A binder for this site on the DUF4302 domain-containing protein from Dysgonomonas had two kinds of chemistry to deal with. Aromatic and aliphatic side chains on strands and loops offered a surface to bury, while the surrounding loops carried acidic and other polar groups, which give up their water only at a cost. The starting design was a helical minibinder of 65 residues. All structures and binding effects described here were computed, not measured, and may be mistaken.

Target sequence: MKHKMLLILLFVGFAFTSCDKGDFEYEDKFKDSQEVWNRFKKQTNNTYEYTTTGATWVGYSWQTTITVYNGKVNQRSFKYTGYPSEVSPNLELEWTETGLQLGSHKDTPASDVLTLDEVYQRAEQDWLKKRKGTETYFETKNDGMISLCGYNEKGCQDDCFTGISIRSIIGGIID

Starting binder sequence: NSFSRAEKMAILKELMEKYGPNGGELSKEDKIKMEEELKAMGLSQIETLIIMAIFVKMVKEAKAQ

Predicted structure:
Amino acid sequence: MKHKMLLILLFVGFAFTSCDKGDFEYEDKFKDSQEVWNRFKKQTNNTYEYTTTGATWVGYSWQTTITVYNGKVNQRSFKYTGYPSEVSPNLELEWTETGLQLGSHKDTPASDVLTLDEVYQRAEQDWLKKRKGTETYFETKNDGMISLCGYNEKGCQDDCFTGISIRSIIGGIID
Amino acid sequence: NSFSRAEKMAILKELMEKYGPNGGELSKEDKIKMEEELKAMGLSQIETLIIMAIFVKMVKEAKAQ
């Protein structure tokens, strides 16, 4: 238990520690997806919209649509798509932010005001990091671009996902 | 700013003590007051909505017993 376990743990820990720097989960699939994103970005002149979704087991669900023009976010819209029949009397069910109002709704389940460049950066630097005690997810169902990216803490029972779920990415839209 | 499961359970216990007798029949004013109290504790909007939904469900189940 003491020295024999320490030797085994050192061997395993040494290998994992060496892989922990700069390494992340799904590296090959991520780089393939990032290449697809870079081509899409060029084909659309960095102009597109994407819609994210979120949900809870208690019946709240929502979507956020981020609109990007020439590489800058110019709109974030949000709506609840499901809620318990006994909705909070003051719940704002839908809103839209443009211009100087981008990010003004601070305490909401809406996705952050991010370009897809920033989504891919966050995937690589945060969501896909190797972490003990987590399960990591990466799916590319938006024609090779991210549809699900993030992680769950193992042993967490309810609403534990940290990351992003993208339902659609559509190029060449909107002013 | 994430609350642990233990912290959320403690909050639910306090809500049951304060609002439990009236939980299944909370007035609109009581719902607003509860929401404000939860946000004042530092819960996010969505955490507050989830806690309130769980609380209402717990009281309804206890009342049905």

Helix 3 of the binder covered the hydrophobic patch, helix 2 lay against the target loop around P89, and helix 1 reached target D158. Each candidate was made from the parent sequence, meaning the best design up to that point, and compared with it. All mutations were in the binder.

The first candidate carried K28L, L43K, I46V and K60E. In the parent sequence, K28 rested on target P89, L43 grazed target D107, I46 sat among target T56, W62 and P109, and K60 formed a salt bridge with target E86. The set was computed to be strongly unfavorable and was dropped. No reliable binding mode emerged, so there were no new contacts to read. Shortening I46 may have left a gap, and reversing the charge at 60 may have repelled target E86.

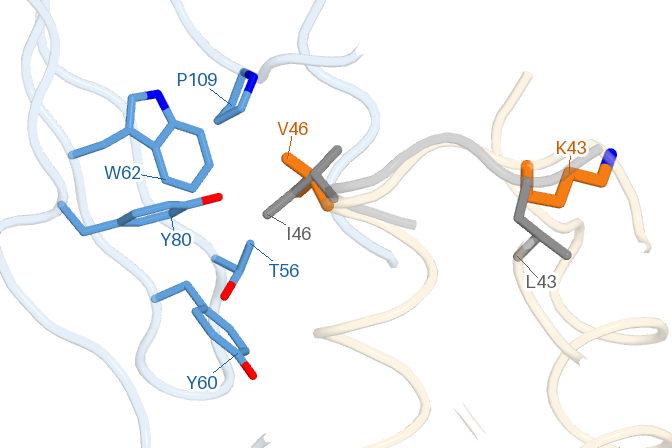
Binder mutations I46V and L43K near target T56, W62 and P109, with old side chains in gray, new ones in orange and target residues in blue. In every panel, a dashed line is a polar contact in that particular model; the text goes by what most predictions agree on, which may be fewer bonds.

Q45K, I46F, L49W and A53V all fell on helix 3. Q45 had a backbone hydrogen bond with target D107, I46 lay by target W62, L49 met target Y60 and L91, and A53 touched target V58. This candidate was expected to be a much weaker binder, and its placement was uncertain. Enlarging three hydrophobic residues on one face at once could have held the helix away from the target.

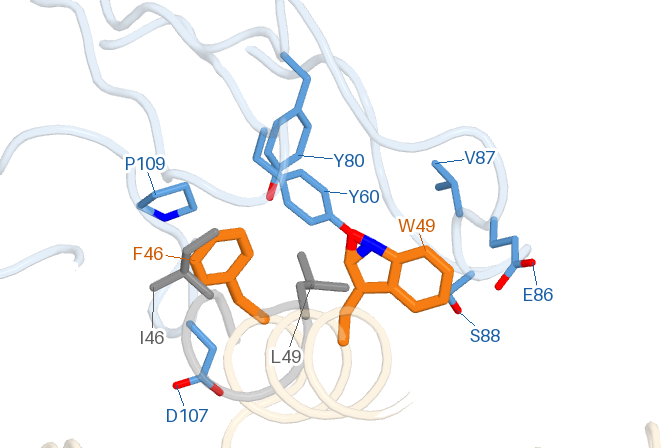
I46F and L49W, shown with target Y60, Y80, D107 and P109.

Next came L26P, I50T, I51V and I54V. I50 had contacted target T56 and V58, and I54 had leaned on target W57, while the other two had no lasting partner on the target. The combination was expected to enhance affinity, and it became the parent sequence. T50 stayed against target V58, which V54 only brushed, and P26 and V51 remained out of contact. Elsewhere, Q45 traded its packing against target D107 for a hydrogen bond to target Y80 and contact with target L91, and L49 also reached that tyrosine. Smaller side chains perhaps let helix 3 settle differently, though no single mutation could be credited.

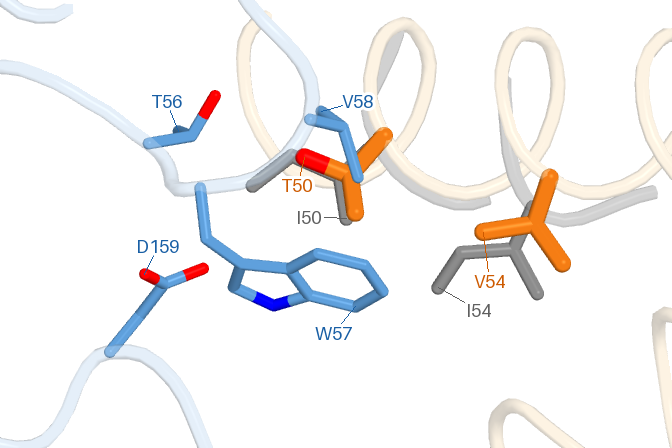
I50T and I54V beside target T56, W57 and V58.

The fourth candidate combined R5M, I32V, E35V and M52L. R5 had a hydrogen bond to target Q157 and a salt bridge to target D158, I32 touched target P89 and N90, E35 hydrogen-bonded to target S88, and M52 made no regular contact. The mutations were predicted to be harmless but no improvement, so they were not kept. M5 lay against target D158, V32 retained target P89, V35 scarcely reached target S88, and L52 now touched that serine. New packing may have offset the lost polar bonds.

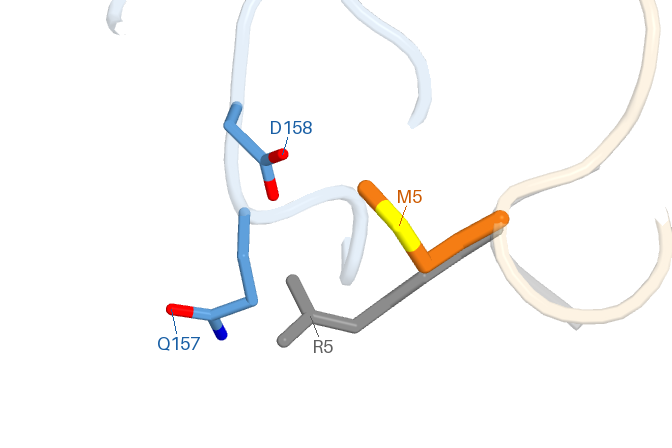
R5M next to target Q157 and D158.

R5F replaced the same arginine, again removing its bonds to target Q157 and D158, and came with V59A at a position lacking steady target contact. The pair was computed to be favorable, and both were carried forward. F5 rested against target D158, binder K8 took over the salt bridge to that aspartate, and A59 stayed off the interface. The likely benefit was having both a ring to pack and a charge to pair, although a contribution from V59A could not be excluded.

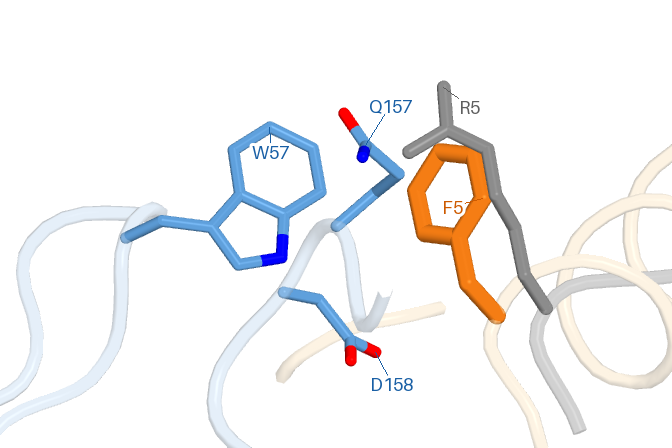
R5F with target W57, Q157 and D158.

F5M, I32Y, L49F and V54I were then tried together. On the target, F5 had touched D158, I32 had touched P89, L49 had lain among Y60, Y80 and L91, and V54 now met W57. The mutations were expected to reduce affinity sharply. M5 only skimmed target W57 and D158, Y32 added target N90, and F49 and I54 kept their predecessors' partners. Apart from the looser fit at position 5, the contacts did little to explain so large a loss.

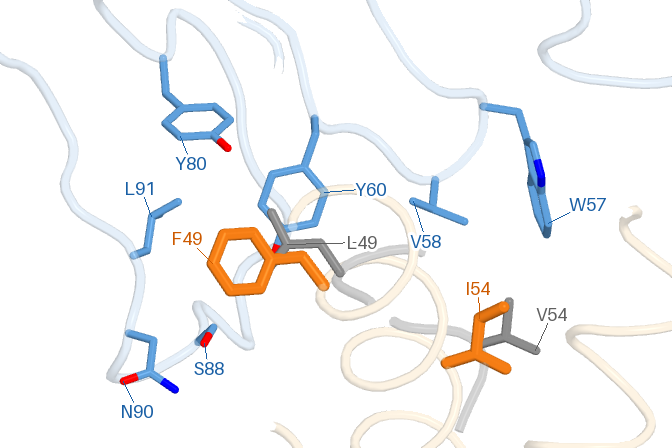
L49F and V54I against target W57, Y60, Y80 and L91.

Another candidate brought together I32S, E35M, I46Y and L49V. I32 and E35 had held target P89 and S88, while I46 and L49 had covered the patch around target W62 and Y60. It was predicted to be very harmful to make these changes, and no dependable complex was obtained. Tyrosine may have been too bulky at 46, while serine and valine offered less hydrophobic surface than the residues they replaced.

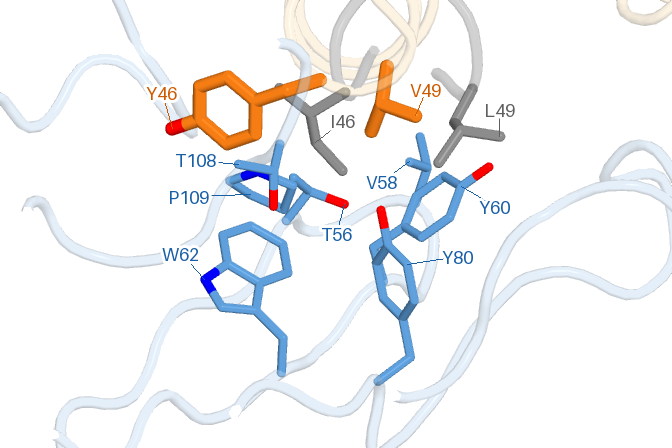
I46Y and L49V among target T56, Y60, W62, Y80 and P109.

F5M was paired with Q45N. F5 had sat against target D158, and Q45 had engaged target Y80, L91 and D107. A weaker binder was expected. M5 touched target W57 and D158, but the K8 salt bridge disappeared. N45 kept only the backbone hydrogen bond with target D107, and L49 lost target Y80. Asparagine, one methylene shorter than glutamine, probably lacked the reach, though either mutation could have caused the decline.

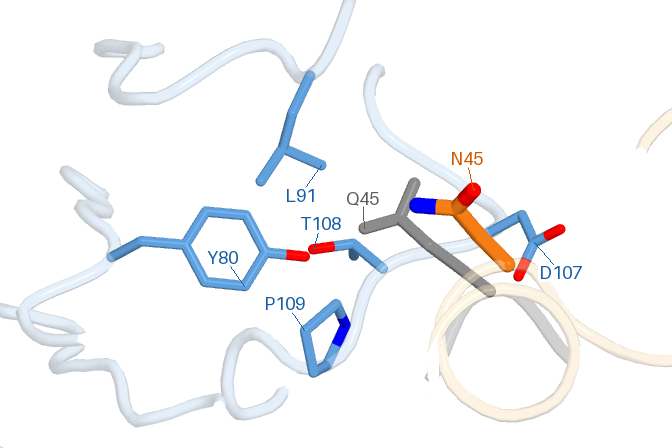
Q45N near target Y80, L91 and D107.

The ninth candidate contained I32V, E35N, I46E and L49V. The two helix 2 residues had contacted target P89 and S88, and the two on helix 3 had met the aromatic group of target W62, Y60 and Y80. The result was computed to be highly unfavorable, with the binder's position left unresolved. A carboxylate at 46 would be costly to bury beside tryptophan and proline, which made it a plausible cause alongside three shortened side chains.

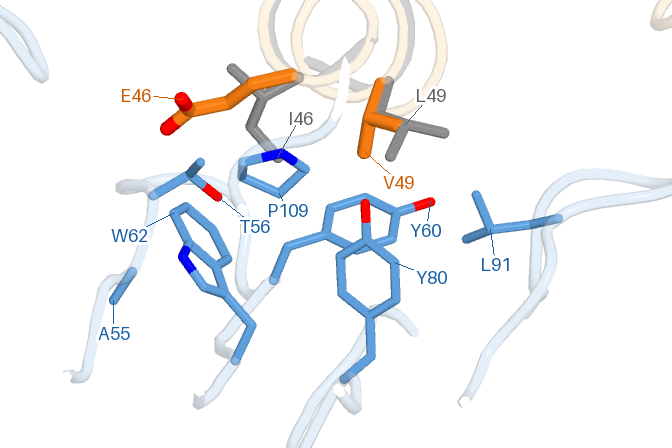
L49V and I46E laid onto the parent's pose, with target T56, Y60, W62, Y80 and P109.

F5S and L49E exchanged two hydrophobic residues for polar ones. F5 had covered target D158, and L49 had nestled among target Y60, Y80 and L91. Affinity was expected to fall steeply, and the binder could not be placed with confidence. Putting a charge into that largely nonpolar cluster seemed the likelier problem.

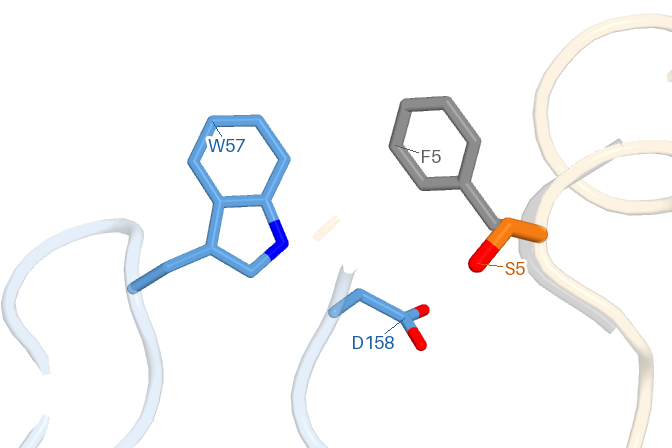
F5S overlaid on the parent's pose, beside target W57 and D158.

F5S appeared again with E35Q, altering the ring against target D158 and the glutamate bonded to target S88. This pair was predicted to be harmful, though less so than the previous one, consistent with a heavy cost for L49E. S5 hydrogen-bonded to target D158 and Q35 preserved the contacts with target S88, but K8 lost its salt bridge. That bridge had also vanished in the F5M and Q45N candidate, suggesting that phenylalanine helped support it.

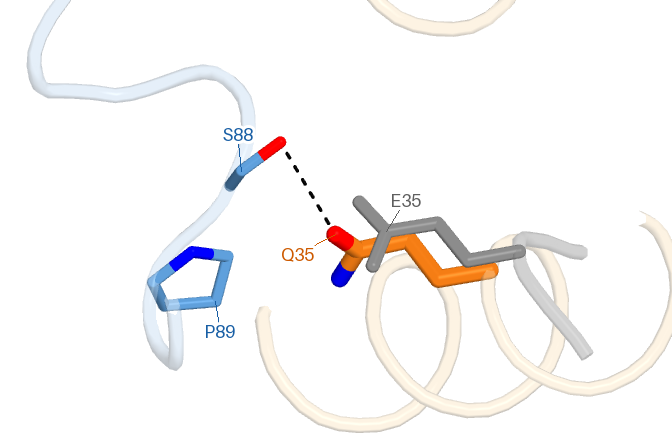
E35Q alongside target S88 and P89.

E25H, K31F, Q45H and L49F followed. E25 had sat near the like charge of target E86, K31 had touched target P89, and Q45 and L49 had both engaged target Y80 and L91. The candidate was expected to be a far weaker binder and yielded no trustworthy arrangement. Four new rings may have crowded the interface, outweighing any relief of charge repulsion, but their effects could not be separated.

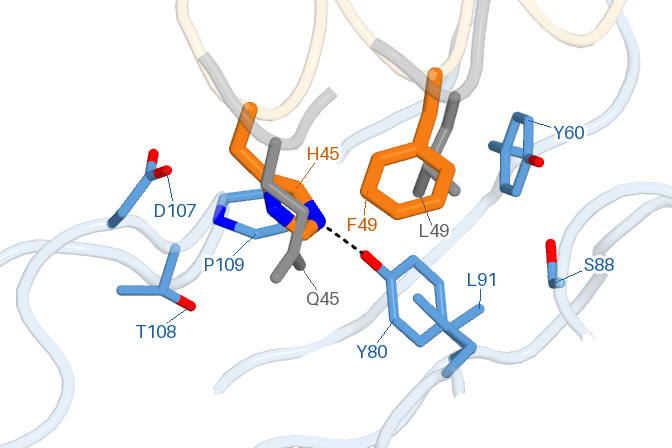
Q45H and L49F with target Y60, Y80, L91 and D107.

The thirteenth candidate carried E25K, K31L, E35D and K60I, all facing one target loop. E25 had been near its E86, K31 on its P89, E35 bonded to its S88, and K60 at the fringe of its S85 and E86. The mutations were computed to be unfavorable. K25 grazed target E86, L31 shifted onto that residue, D35 touched target S88 without a hydrogen bond, and I60 had no steady partner. Q45 gained a hydrogen bond to the backbone of target D107, and binder V56 met target S85. These gains apparently did not make up for the looser hold on target S88 and P89.

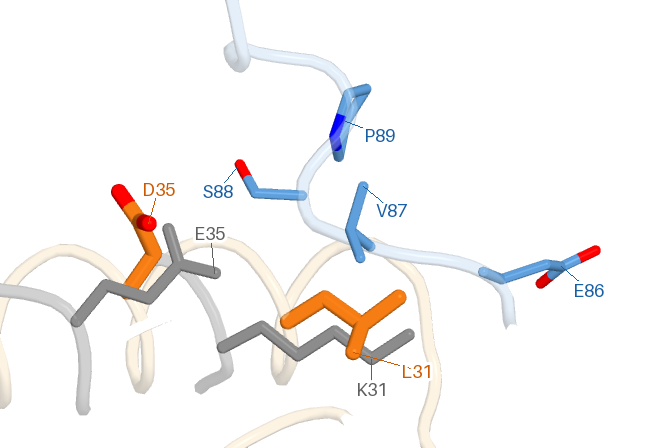
K31L and E35D along target E86, V87, S88 and P89.

L49F and A53V enlarged two residues one helical turn apart. L49 had contacted target Y60, Y80 and L91, whereas A53 had reached only target V58. The pair was predicted to be helpful and entered the parent sequence. F49 kept the leucine's partners, and V53 extended to target Y60 and V87 as well as V58. Q45 gave up its hydrogen bond to target Y80 and came against target P109. Fuller coverage of the hydrophobic patch was the likely reason. Each mutation had appeared in candidates with very poor predictions, a reminder that a group's result need not apply to every member.

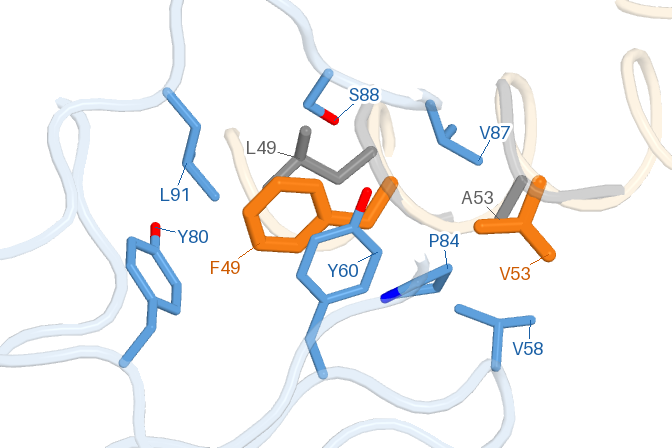
L49F and A53V facing target V58, Y60, Y80, V87 and L91.

From this parent came Q45N, F49Y, V53M and V54Y. Q45 had lain against target D107 and P109, F49 and V53 had shared target Y60, and V54 had touched target W57. The set was expected to reduce affinity greatly, and no clear binding geometry was found. The helix may have had little room for an added hydroxyl and two larger side chains, and Q45N had already featured in an unfavorable pair.

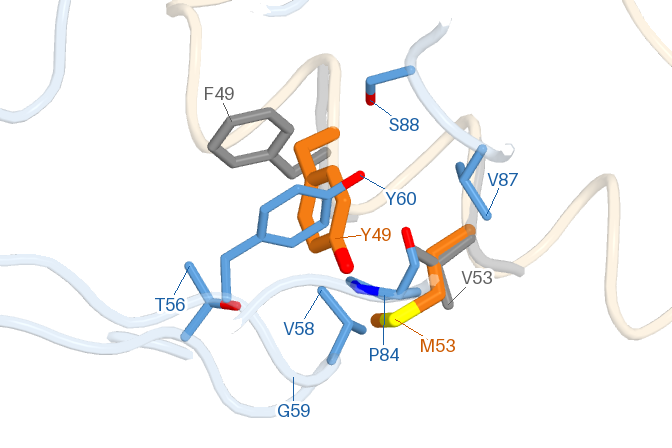
F49Y and V53M placed on the parent's pose, near target V58, Y60, P84 and V87.

N1K, K28N, S44Y and Q45E made up the next candidate. N1 and S44 had lightly touched target D159 and D107, respectively, K28 had rested on target P89, and Q45 had contacted target D107 and P109. Together they were computed to be very unfavorable. Yet only K1 lost touch with the target: N28 kept target P89, Y44 met target D107, and E45 hydrogen-bonded to target Y80 and, backbone to backbone, to target D107. Binder K60 even regained its salt bridge with target E86. These contacts did not explain the result, although an acid close to target D107 may have carried a penalty.

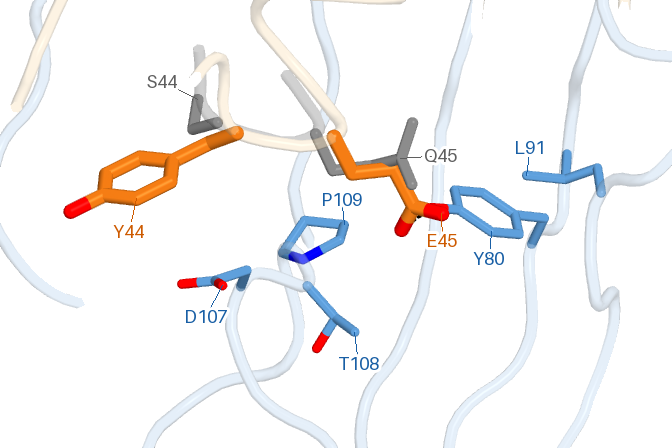
Q45E and S44Y around target Y80, D107 and P109.

F5R and V53A restored two starting residues, accompanied by E35Y and F49I. F5 had contacted target Q157 and D158, E35 had bonded to target S88, and F49 and V53 had covered the patch around target Y60. The candidate was expected to be a weaker binder. R5 paired with target D158 in place of K8, Y35 spread over target S88, N90 and L91 without the hydrogen bond, and I49 picked up target V87 as A53 lost it. Binder K39 and Q45 gained polar bonds to target D107 and Y80, respectively. Reduced bulk at 49 and 53 may have outweighed those additions.

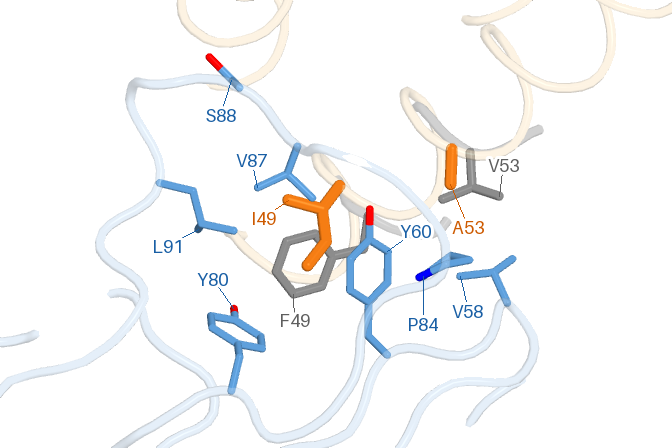
F49I and V53A with target V58, Y60, Y80, V87 and L91.

K31Q and I32M changed neighbors on helix 2. K31 had hydrogen-bonded to the backbone of target E86 and touched target P89, while I32 had lain on target P89 and N90. The pair was predicted to be severely harmful. Q31 made no lasting contact, and M32 only brushed target N90. K28 also lost target P89 and E35 its hydrogen bond to target S88, although V53 gained target P84. Helix 2 seemed to have loosened from the loop as a whole.

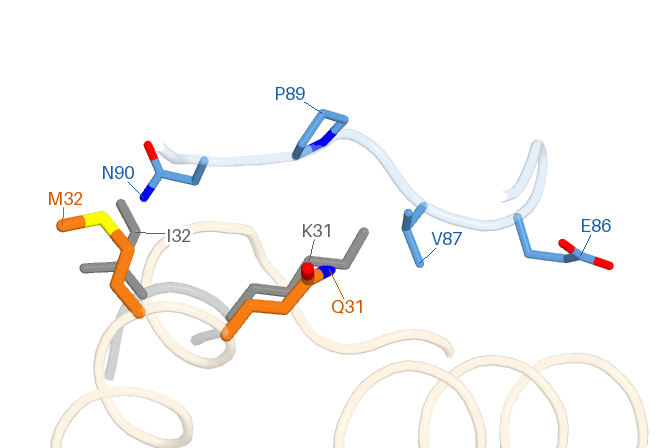
I32M and K31Q beside target E86, P89 and N90.

The best design overall was the fourteenth candidate, which had accumulated R5F, L26P, L49F, I50T, I51V, A53V, I54V and V59A. It was expected to be a much stronger binder than the starting design, and its interface was modelled with confidence.

Final binder sequence: NSFSFAEKMAILKELMEKYGPNGGEPSKEDKIKMEEELKAMGLSQIETFTVMVVFVKMAKEAKAQ

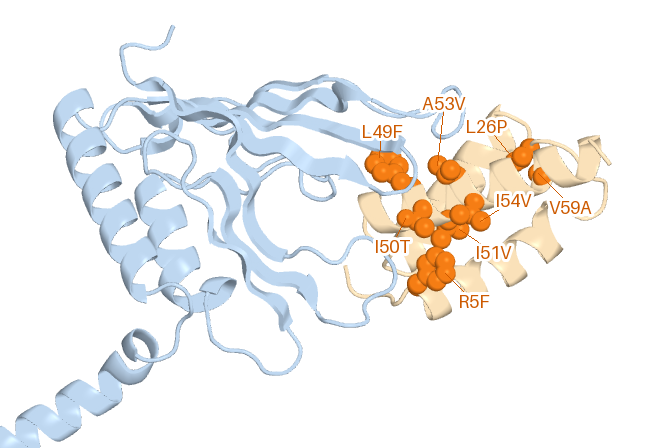
The whole final complex, with the target in pale blue, the binder in pale orange and side chains that differ from the start as orange spheres.

The predictions favored a closely fitted, mostly hydrophobic face on helix 3. It had isoleucine at 46 against target T56, W62 and P109, phenylalanine at 49 against target Y60, Y80 and L91, and valine at 53 against target V58, Y60 and V87. Small branched residues, T50 and V54, suited the space beside target W57. Glutamine was preferred at 45, by target D107, since every candidate that replaced it fared worse.

Around this core, the predictions favored K28, K31 and I32 gathered on target P89, with E35 hydrogen-bonded to target S88, although valines at 32 and 35 were tolerated in one combination. At target D158, they favored a ring at 5 together with a salt bridge from K8. They disfavored candidates that put acids at 45, 46 or 49, resized I46, added several bulky residues at once, or replaced K31 and I32 together. Because the mutations always came in groups, these preferences were firmer for the combinations than for any single side chain.